# Antibody Fv variants against ribosomal protein bS20

The target is small ribosomal subunit protein bS20 from a Planctomycetota bacterium.

Target sequence: MPHTESAKKRLRQNEKRRLRNKARTTELKSVRKQVQRALHDGQPDQAAESARLLTKKVDQAAAKGTVHKNKAARWKSRIAKAVNKAKATAAAPKA

Starting Fv, with its heavy chain (HC) and light chain (LC) each numbered sequentially: VH: QVQLVQSGAEVKKPGASVKVSCKAFGYTDTRYFMHWVRQAPGQGLEWVGWINMLSGGTNYAQKFQGRVTMTRDTSISTAYMELSRLRSDDTAVYYCARIGHVIPGLAIWGQGTMVTVSS VL: DIQMTQSPSSVSASVGDRVTIACRASESIGIYLNWYQQRPGKAPQLLIYAASTLRSGVPSRFSGSGSGTDFTLTINSLQPEDFATYYCQQYLRSPYTFGGGTKLEIK

Folding the sequences together gives this model.
Amino acid sequence: MPHTESAKKRLRQNEKRRLRNKARTTELKSVRKQVQRALHDGQPDQAAESARLLTKKVDQAAAKGTVHKNKAARWKSRIAKAVNKAKATAAAPKA
Amino acid sequence: QVQLVQSGAEVKKPGASVKVSCKAFGYTDTRYFMHWVRQAPGQGLEWVGWINMLSGGTNYAQKFQGRVTMTRDTSISTAYMELSRLRSDDTAVYYCARIGHVIPGLAIWGQGTMVTVSS
Amino acid sequence: DIQMTQSPSSVSASVGDRVTIACRASESIGIYLNWYQQRPGKAPQLLIYAASTLRSGVPSRFSGSGSGTDFTLTINSLQPEDFATYYCQQYLRSPYTFGGGTKLEIK
């Protein structure tokens, strides 16, 4: 059984880290949903702005270890492709 | 379901500032952008800018850059637009507006706030 | 900035008439165009989004068409409540510019 103050301190620090990571993940989900809503609602400029925000937050999460860097890169790539597709559709030459 | 209620009419002198509020009632989702649009008496609609209610990020029409500041307080579902260094051609009704659910157009409008700038 | 040009600036018409309002963008905006109706003293009301999609609750006598740079709002069989000012707006990118408006008056 843990009888030292060092063991008790480690338990408190582990819980604090878990809560911070959960908060960061929740924030990422909210921003991602904003991008998805803007794309679904046909709002390419707002989608691009939200995608820039998501990219910033994903990079911050990756730097803090909340999200693996390979997963972060995949998310950024998929979002950029979706936004670029929406903009390309809007710019199509008229018939 | 969503209603936007704006602050009351304002009378200002040239050089002053005005801050208009826009409070959202009903279904409150912070994942949207609030737009501001103005209309001078007898004139057409003019887009001023938007604020991302989630992040506080803004985008302003070039004409207003440097004079307009948009903010929000998510705890009371309220957006703000402040316009500084007012001049007589800023006299207008100022609207807040947002897109509707699954509707890309500005489907939800506040009642408008008349701002009169006179010496 | 994307310029939106509406024509005509005003039109006189009678109940039962068909009216066509044009909106032209200075560069291609795809289908990212809204139409609004504004009655005197009231906030604008969204009629059509995505160039041609009628908002739920808007009468079927309203229709929108066009893509790219040239767009049209058509009102078939005008009713007394249709006498108002109409605006187009592009929403491809900021600033989300409006057309100058078309005032529809009773003849």

All structures and binding outcomes here are computed, and only experiments could confirm them.

## LC Ile29Leu

LC Ile29, in CDR-L1, grazes target Ala90. Does leucine here make a better or a worse binder?

Neither; predicted binding stays comparable, and the starting design remains the template. Leu29 has no steady target contact, and LC Arg93 stops resting against target Asp45, apparently at little cost.

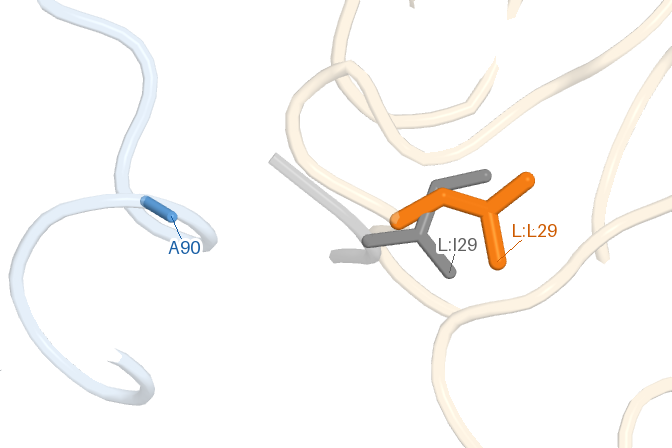
LC Ile29Leu near target Ala90, with the old side chain gray, the new one orange and the target blue. These views use one predicted model apiece and draw its polar contacts as dashes; the discussion ignores those that don't recur across predictions.

## HC His35Asn + LC Arg93His

HC His35, in CDR-H1, hydrogen-bonds to target Gln46, while LC Arg93, in CDR-L3, lies against target Asp45. Does this variant hold on as well as the template?

Yes, just as well by prediction, so the template stands. Both new residues only brush their partners, suggesting that neither original contact is essential.

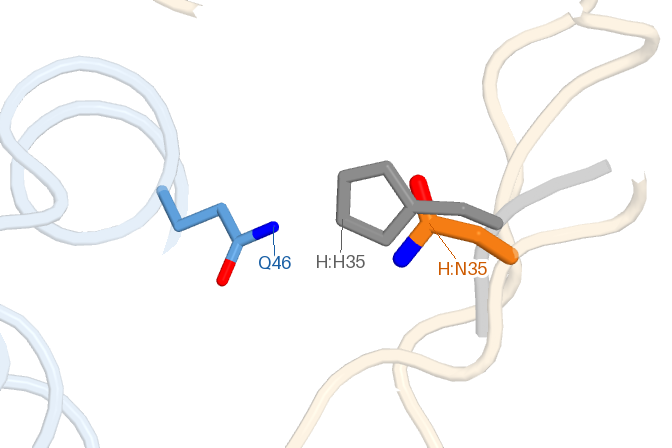
HC His35Asn with target Gln46.

## HC Phe33Asn

HC Phe33, in CDR-H1, sits against target Gln34, Gln46 and Glu49. Does asparagine sacrifice binding strength?

Yes, predicted strength falls sharply, and the change is dropped. The complex cannot be modelled reliably, so new contacts are unknown. The broad ring probably covers the carbon portions of these polar side chains in a way that small asparagine cannot.

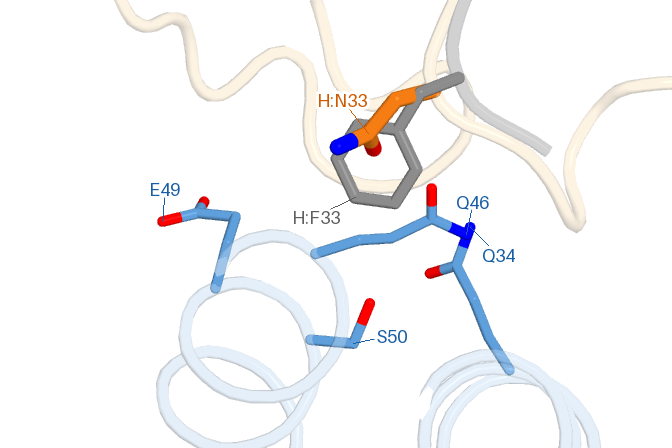
HC Phe33Asn with target Gln34, Gln46, Glu49 and Ser50.

## HC Phe33Thr + LC Arg93Thr

Threonines replace both the HC ring that meets target Gln34, Gln46 and Glu49 and the LC arginine beside target Asp45. Is this a stronger binder than the template, or a weaker one?

A far weaker one is predicted, and the pair is discarded. No dependable binding arrangement emerges. Losing the ring is the likelier cause, given the previous trial, though neither threonine is tested alone.

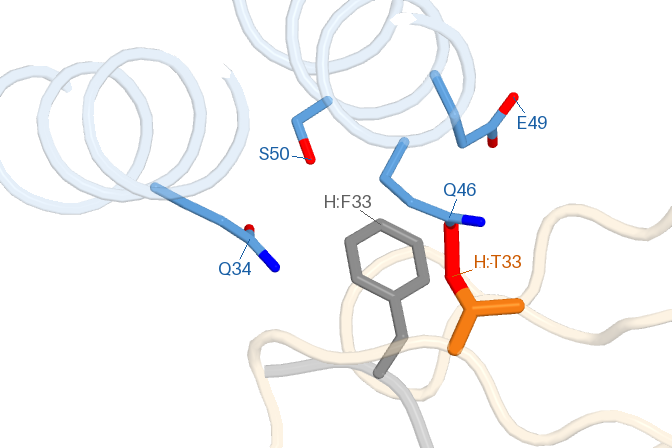
HC Phe33Thr with target Gln34, Gln46, Glu49 and Ser50.

## HC Leu54Phe

HC Leu54, in CDR-H2, nestles against Ser30, Val31 and Gln34 on a target helix. Does phenylalanine make the binder better or worse?

Worse, by prediction, so leucine stays. Phe54 keeps only the contact with target Ser30, and HC Phe33 loses touch with target Gln34. The larger, flat ring seems to fit this patch less well than branched leucine.

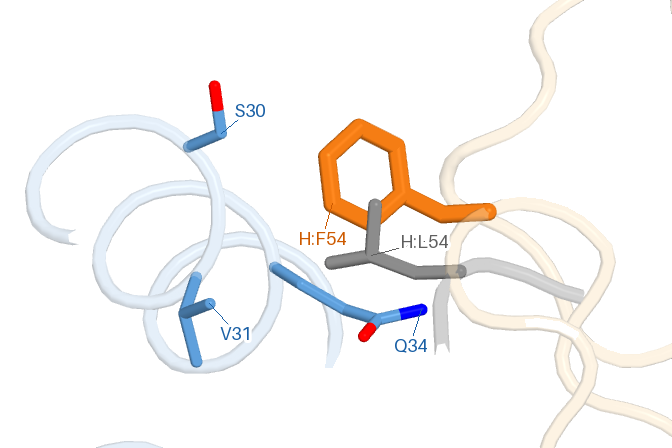
HC Leu54Phe with target Ser30, Val31 and Gln34.

## HC Val102Gly

HC Val102, in CDR-H3, leans on target His40. Does the glycine variant hold on as well?

Yes, and it is predicted to hold even better, becoming the template. The His40 contact gives way to a hydrogen bond from the Gly102 backbone to target Asp41, and LC Ser94 gains a hydrogen bond to target Asp45. Glycine's flexibility may let the loop turn its backbone toward the acidic side chain.

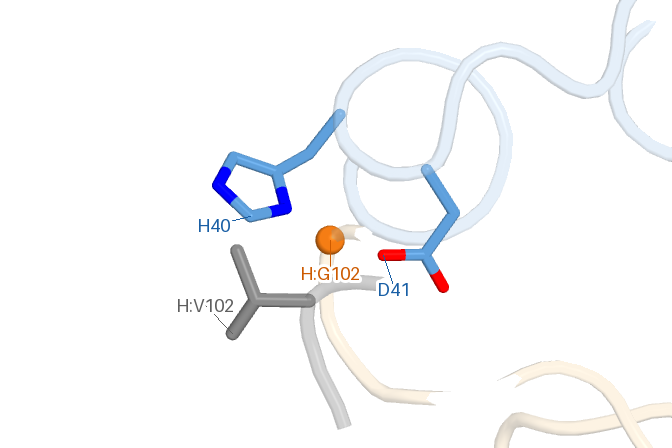
HC Val102Gly with target His40 and Asp41.

## LC Tyr32Leu

LC Tyr32, in CDR-L1, covers target Pro44 and Ala90. Does leucine cost binding strength?

No, predicted strength is preserved, and the template is unchanged. Leucine meets the same nonpolar pair, so a ring appears unnecessary. Elsewhere, HC Tyr32 gains packing and a hydrogen bond with target Arg37, while LC Ser94 loses its bond to target Asp45.

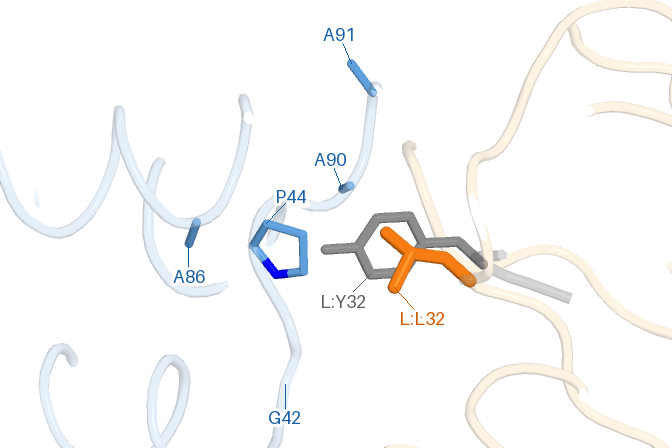
LC Tyr32Leu with target Gly42, Pro44, Ala86, Ala90 and Ala91.

## HC Thr30Asn

HC Thr30, in CDR-H1, makes only glancing contact with target Gln34. Is the asparagine variant stronger or weaker?

Stronger, as computed, and it becomes the template. Asn30 is just as marginal to Gln34, so the contacts do not explain the gain.

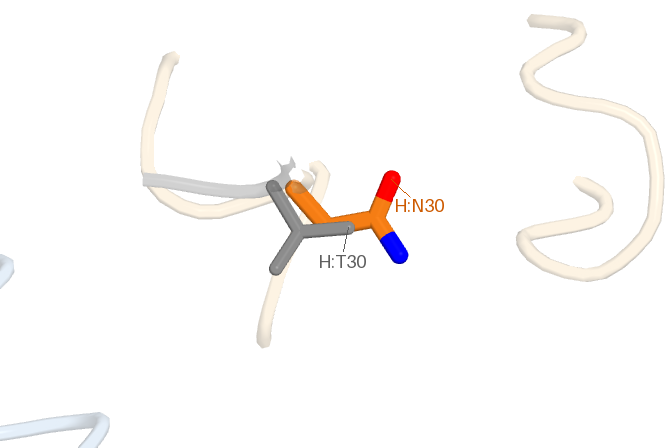
HC Thr30Asn, with no target residue near enough to draw.

## HC Ser55Ile + LC Ile29Met

HC Ser55, in CDR-H2, rests on target Leu53, and LC Ile29 skims target Ala90. Do these changes give a better or a worse binder?

A worse one in the prediction, so neither is kept. Ile55 reaches target Val31 as well as Leu53, but Met29 has no lasting contact and LC Ser94 loses its hydrogen bond to target Asp45. The added hydrophobic contact is evidently not enough, and the blame cannot be assigned to either change.

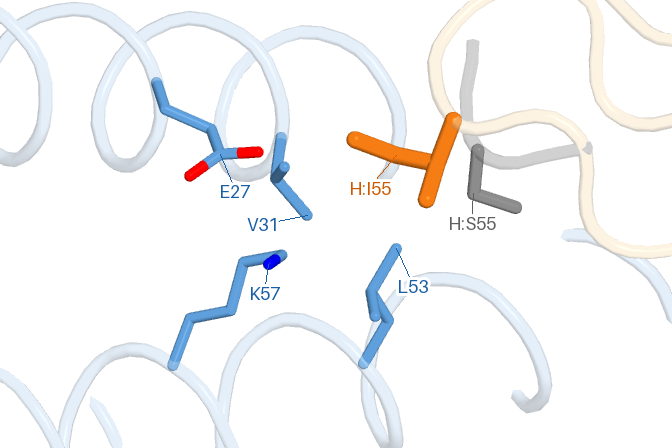
HC Ser55Ile with target Glu27, Val31, Leu53 and Lys57.

## HC Gly100Tyr

HC Gly100, in CDR-H3, just reaches target Asp41. Does the Fv hold on as well with tyrosine there?

Yes, it is expected to hold about equally, and the template keeps glycine. Tyr100 finds no steady partner. LC Tyr91 gains contact with target Gln43, while HC Pro104 and LC Tyr96 lose hydrogen bonds to it and Pro104 leaves target Gly42. The bulk seems to reshuffle contacts without benefit.

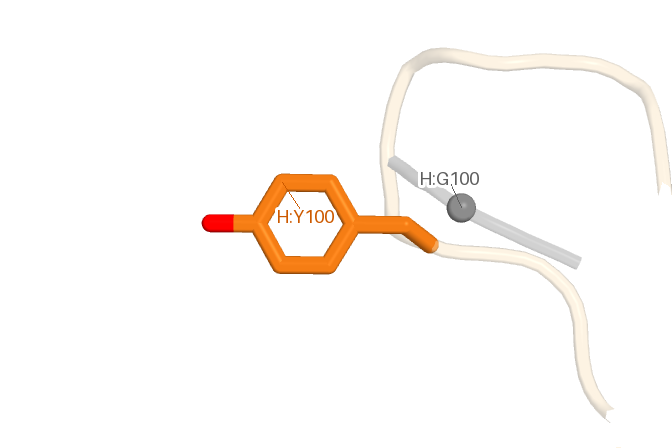
HC Gly100Tyr, with no target residue close enough to show.

## LC Ile31Asn + LC Tyr96Arg

LC Ile31, in CDR-L1, brushes target Ala90. LC Tyr96, in CDR-L3, hydrogen-bonds to target Gln43 and Asp45 and lies against the latter. Does this pair of changes sacrifice strength?

No, predicted strength improves, and both enter the template. Arg96 keeps a hydrogen bond to Gln43 and forms a salt bridge with Asp45, while Asn31 makes no stable contact. LC Leu92 gains contact with target Ala90, HC Ile99 leaves target Asp41, and HC Pro104 loses its backbone bond to Gln43. Charge pairing is a plausible reason for the gain, though no variant isolates it.

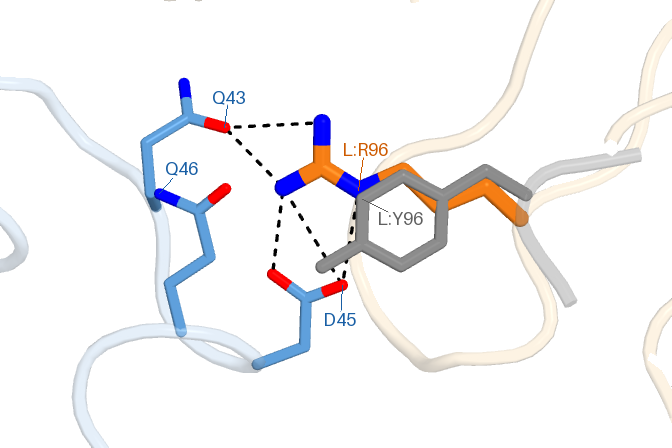
LC Tyr96Arg with target Gln43, Asp45 and Gln46.

## HC Tyr32Asn + LC Tyr91Lys

HC Tyr32, in CDR-H1, grazes target Gln34, and LC Tyr91, in CDR-L3, presses against target Gln43. Is the variant stronger or weaker than the template?

Weaker, by prediction, and it is set aside. Asn32 stays peripheral, while Lys91 trades the Gln43 packing for a hydrogen bond to the backbone of target Gly42. Among other shifts, HC Arg31 leaves target Lys33 and LC Ser94 loses its bond to target Asp45. Either missing ring could be responsible.

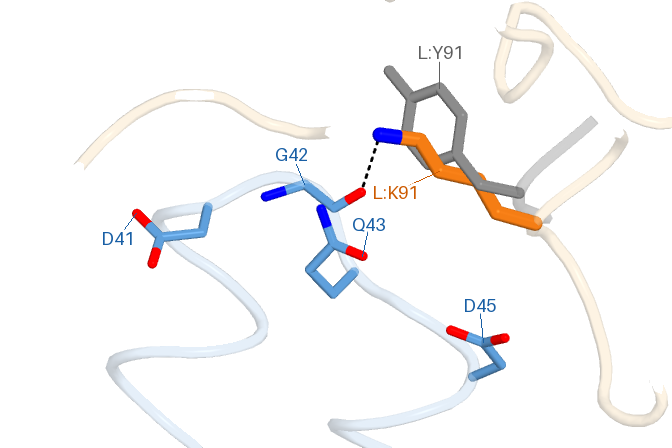
LC Tyr91Lys with target Asp41, Gly42, Gln43 and Asp45.

## LC Ser94Asp

LC Ser94, in CDR-L3, hydrogen-bonds to target Asp45. Does aspartate make a better or a worse binder?

A much worse one is predicted, so serine stays. The modelled complex is too uncertain to read contacts from. Repulsion between neighbouring carboxylates is the likely cause, since the LC Tyr32Leu variant loses the same hydrogen bond without a net penalty.

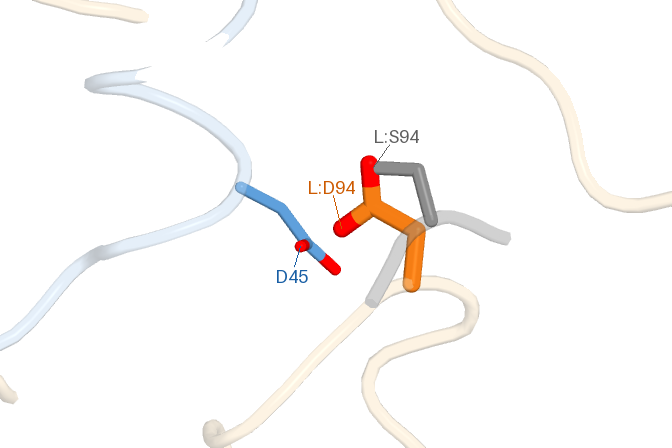
LC Ser94Asp with target Asp45.

## LC Gly30Tyr

LC Gly30, in CDR-L1, shares a backbone-to-backbone hydrogen bond with target Ala90. Does the tyrosine variant still hold on as well?

Yes, modelled binding is about the same, and the template stands. Tyr30 lies against target Ala91 instead, and LC Leu92 leaves Ala90. HC Arg31 gains a backbone hydrogen bond to target Gln34, and HC Ile99 regains target Asp41, so gains and losses may cancel.

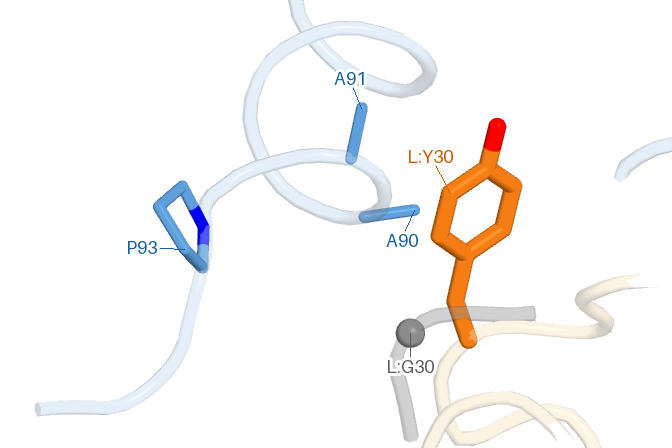
LC Gly30Tyr with target Ala90, Ala91 and Pro93.

## HC Gly105Asn

HC Gly105, in CDR-H3, lightly touches target Gln43. Does asparagine give up any strength?

No, computed strength is preserved, though the change is not carried forward. Asn105 hydrogen-bonds to Gln43, the HC Arg31 backbone bonds to target Arg37, and LC Tyr32 meets target Gly42. The new bonds may only repay the cost of displacing water.

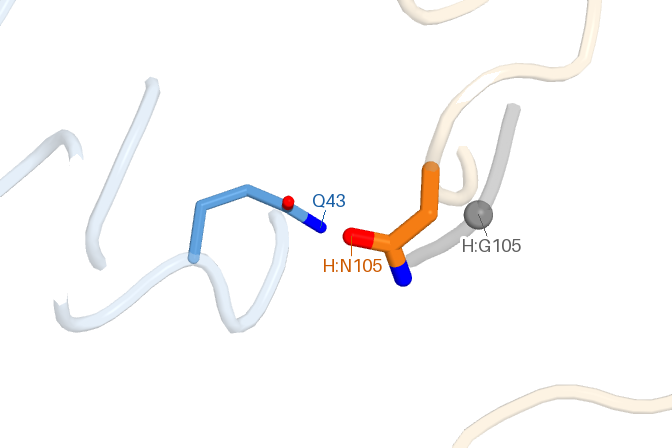
HC Gly105Asn with target Gln43.

## HC Thr30Asn + HC Val102Gly + LC Ile31Asn + LC Tyr96Arg

The best design overall carries these four changes. It is predicted to bind far better than the start, with a confidently modelled interface.

Final sequence: VH: QVQLVQSGAEVKKPGASVKVSCKAFGYTDNRYFMHWVRQAPGQGLEWVGWINMLSGGTNYAQKFQGRVTMTRDTSISTAYMELSRLRSDDTAVYYCARIGHGIPGLAIWGQGTMVTVSS VL: DIQMTQSPSSVSASVGDRVTIACRASESIGNYLNWYQQRPGKAPQLLIYAASTLRSGVPSRFSGSGSGTDFTLTINSLQPEDFATYYCQQYLRSPRTFGGGTKLEIK

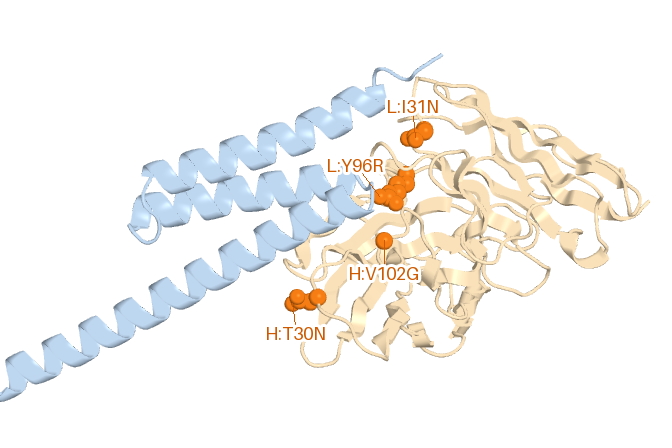
The final complex, with the target pale blue, the binder pale orange and side chains that differ from the start as orange spheres.

What does this target want from a binder?

Along the target's helices, the predictions favor an aromatic ring at HC 33, against Gln34, Gln46 and Glu49, and leucine at HC 54, against Ser30, Val31 and Gln34. Around target Asp41 to Asp45, they favor flexible glycine at HC 102, small neutral serine at LC 94, and positive arginine at LC 96, tested only together with LC Asn31. Near target Pro44 and Ala90, either tyrosine or leucine serves at LC 32. Asparagine at HC 30 is also favored, for reasons unclear.

The predictions disfavor small polar residues at HC 33, phenylalanine at HC 54 and a negative charge facing target Asp45, as well as the pairs HC Ser55Ile + LC Ile29Met and HC Tyr32Asn + LC Tyr91Lys. Overall, they appear to reward matching shape and charge more than added bulk or extra contacts alone.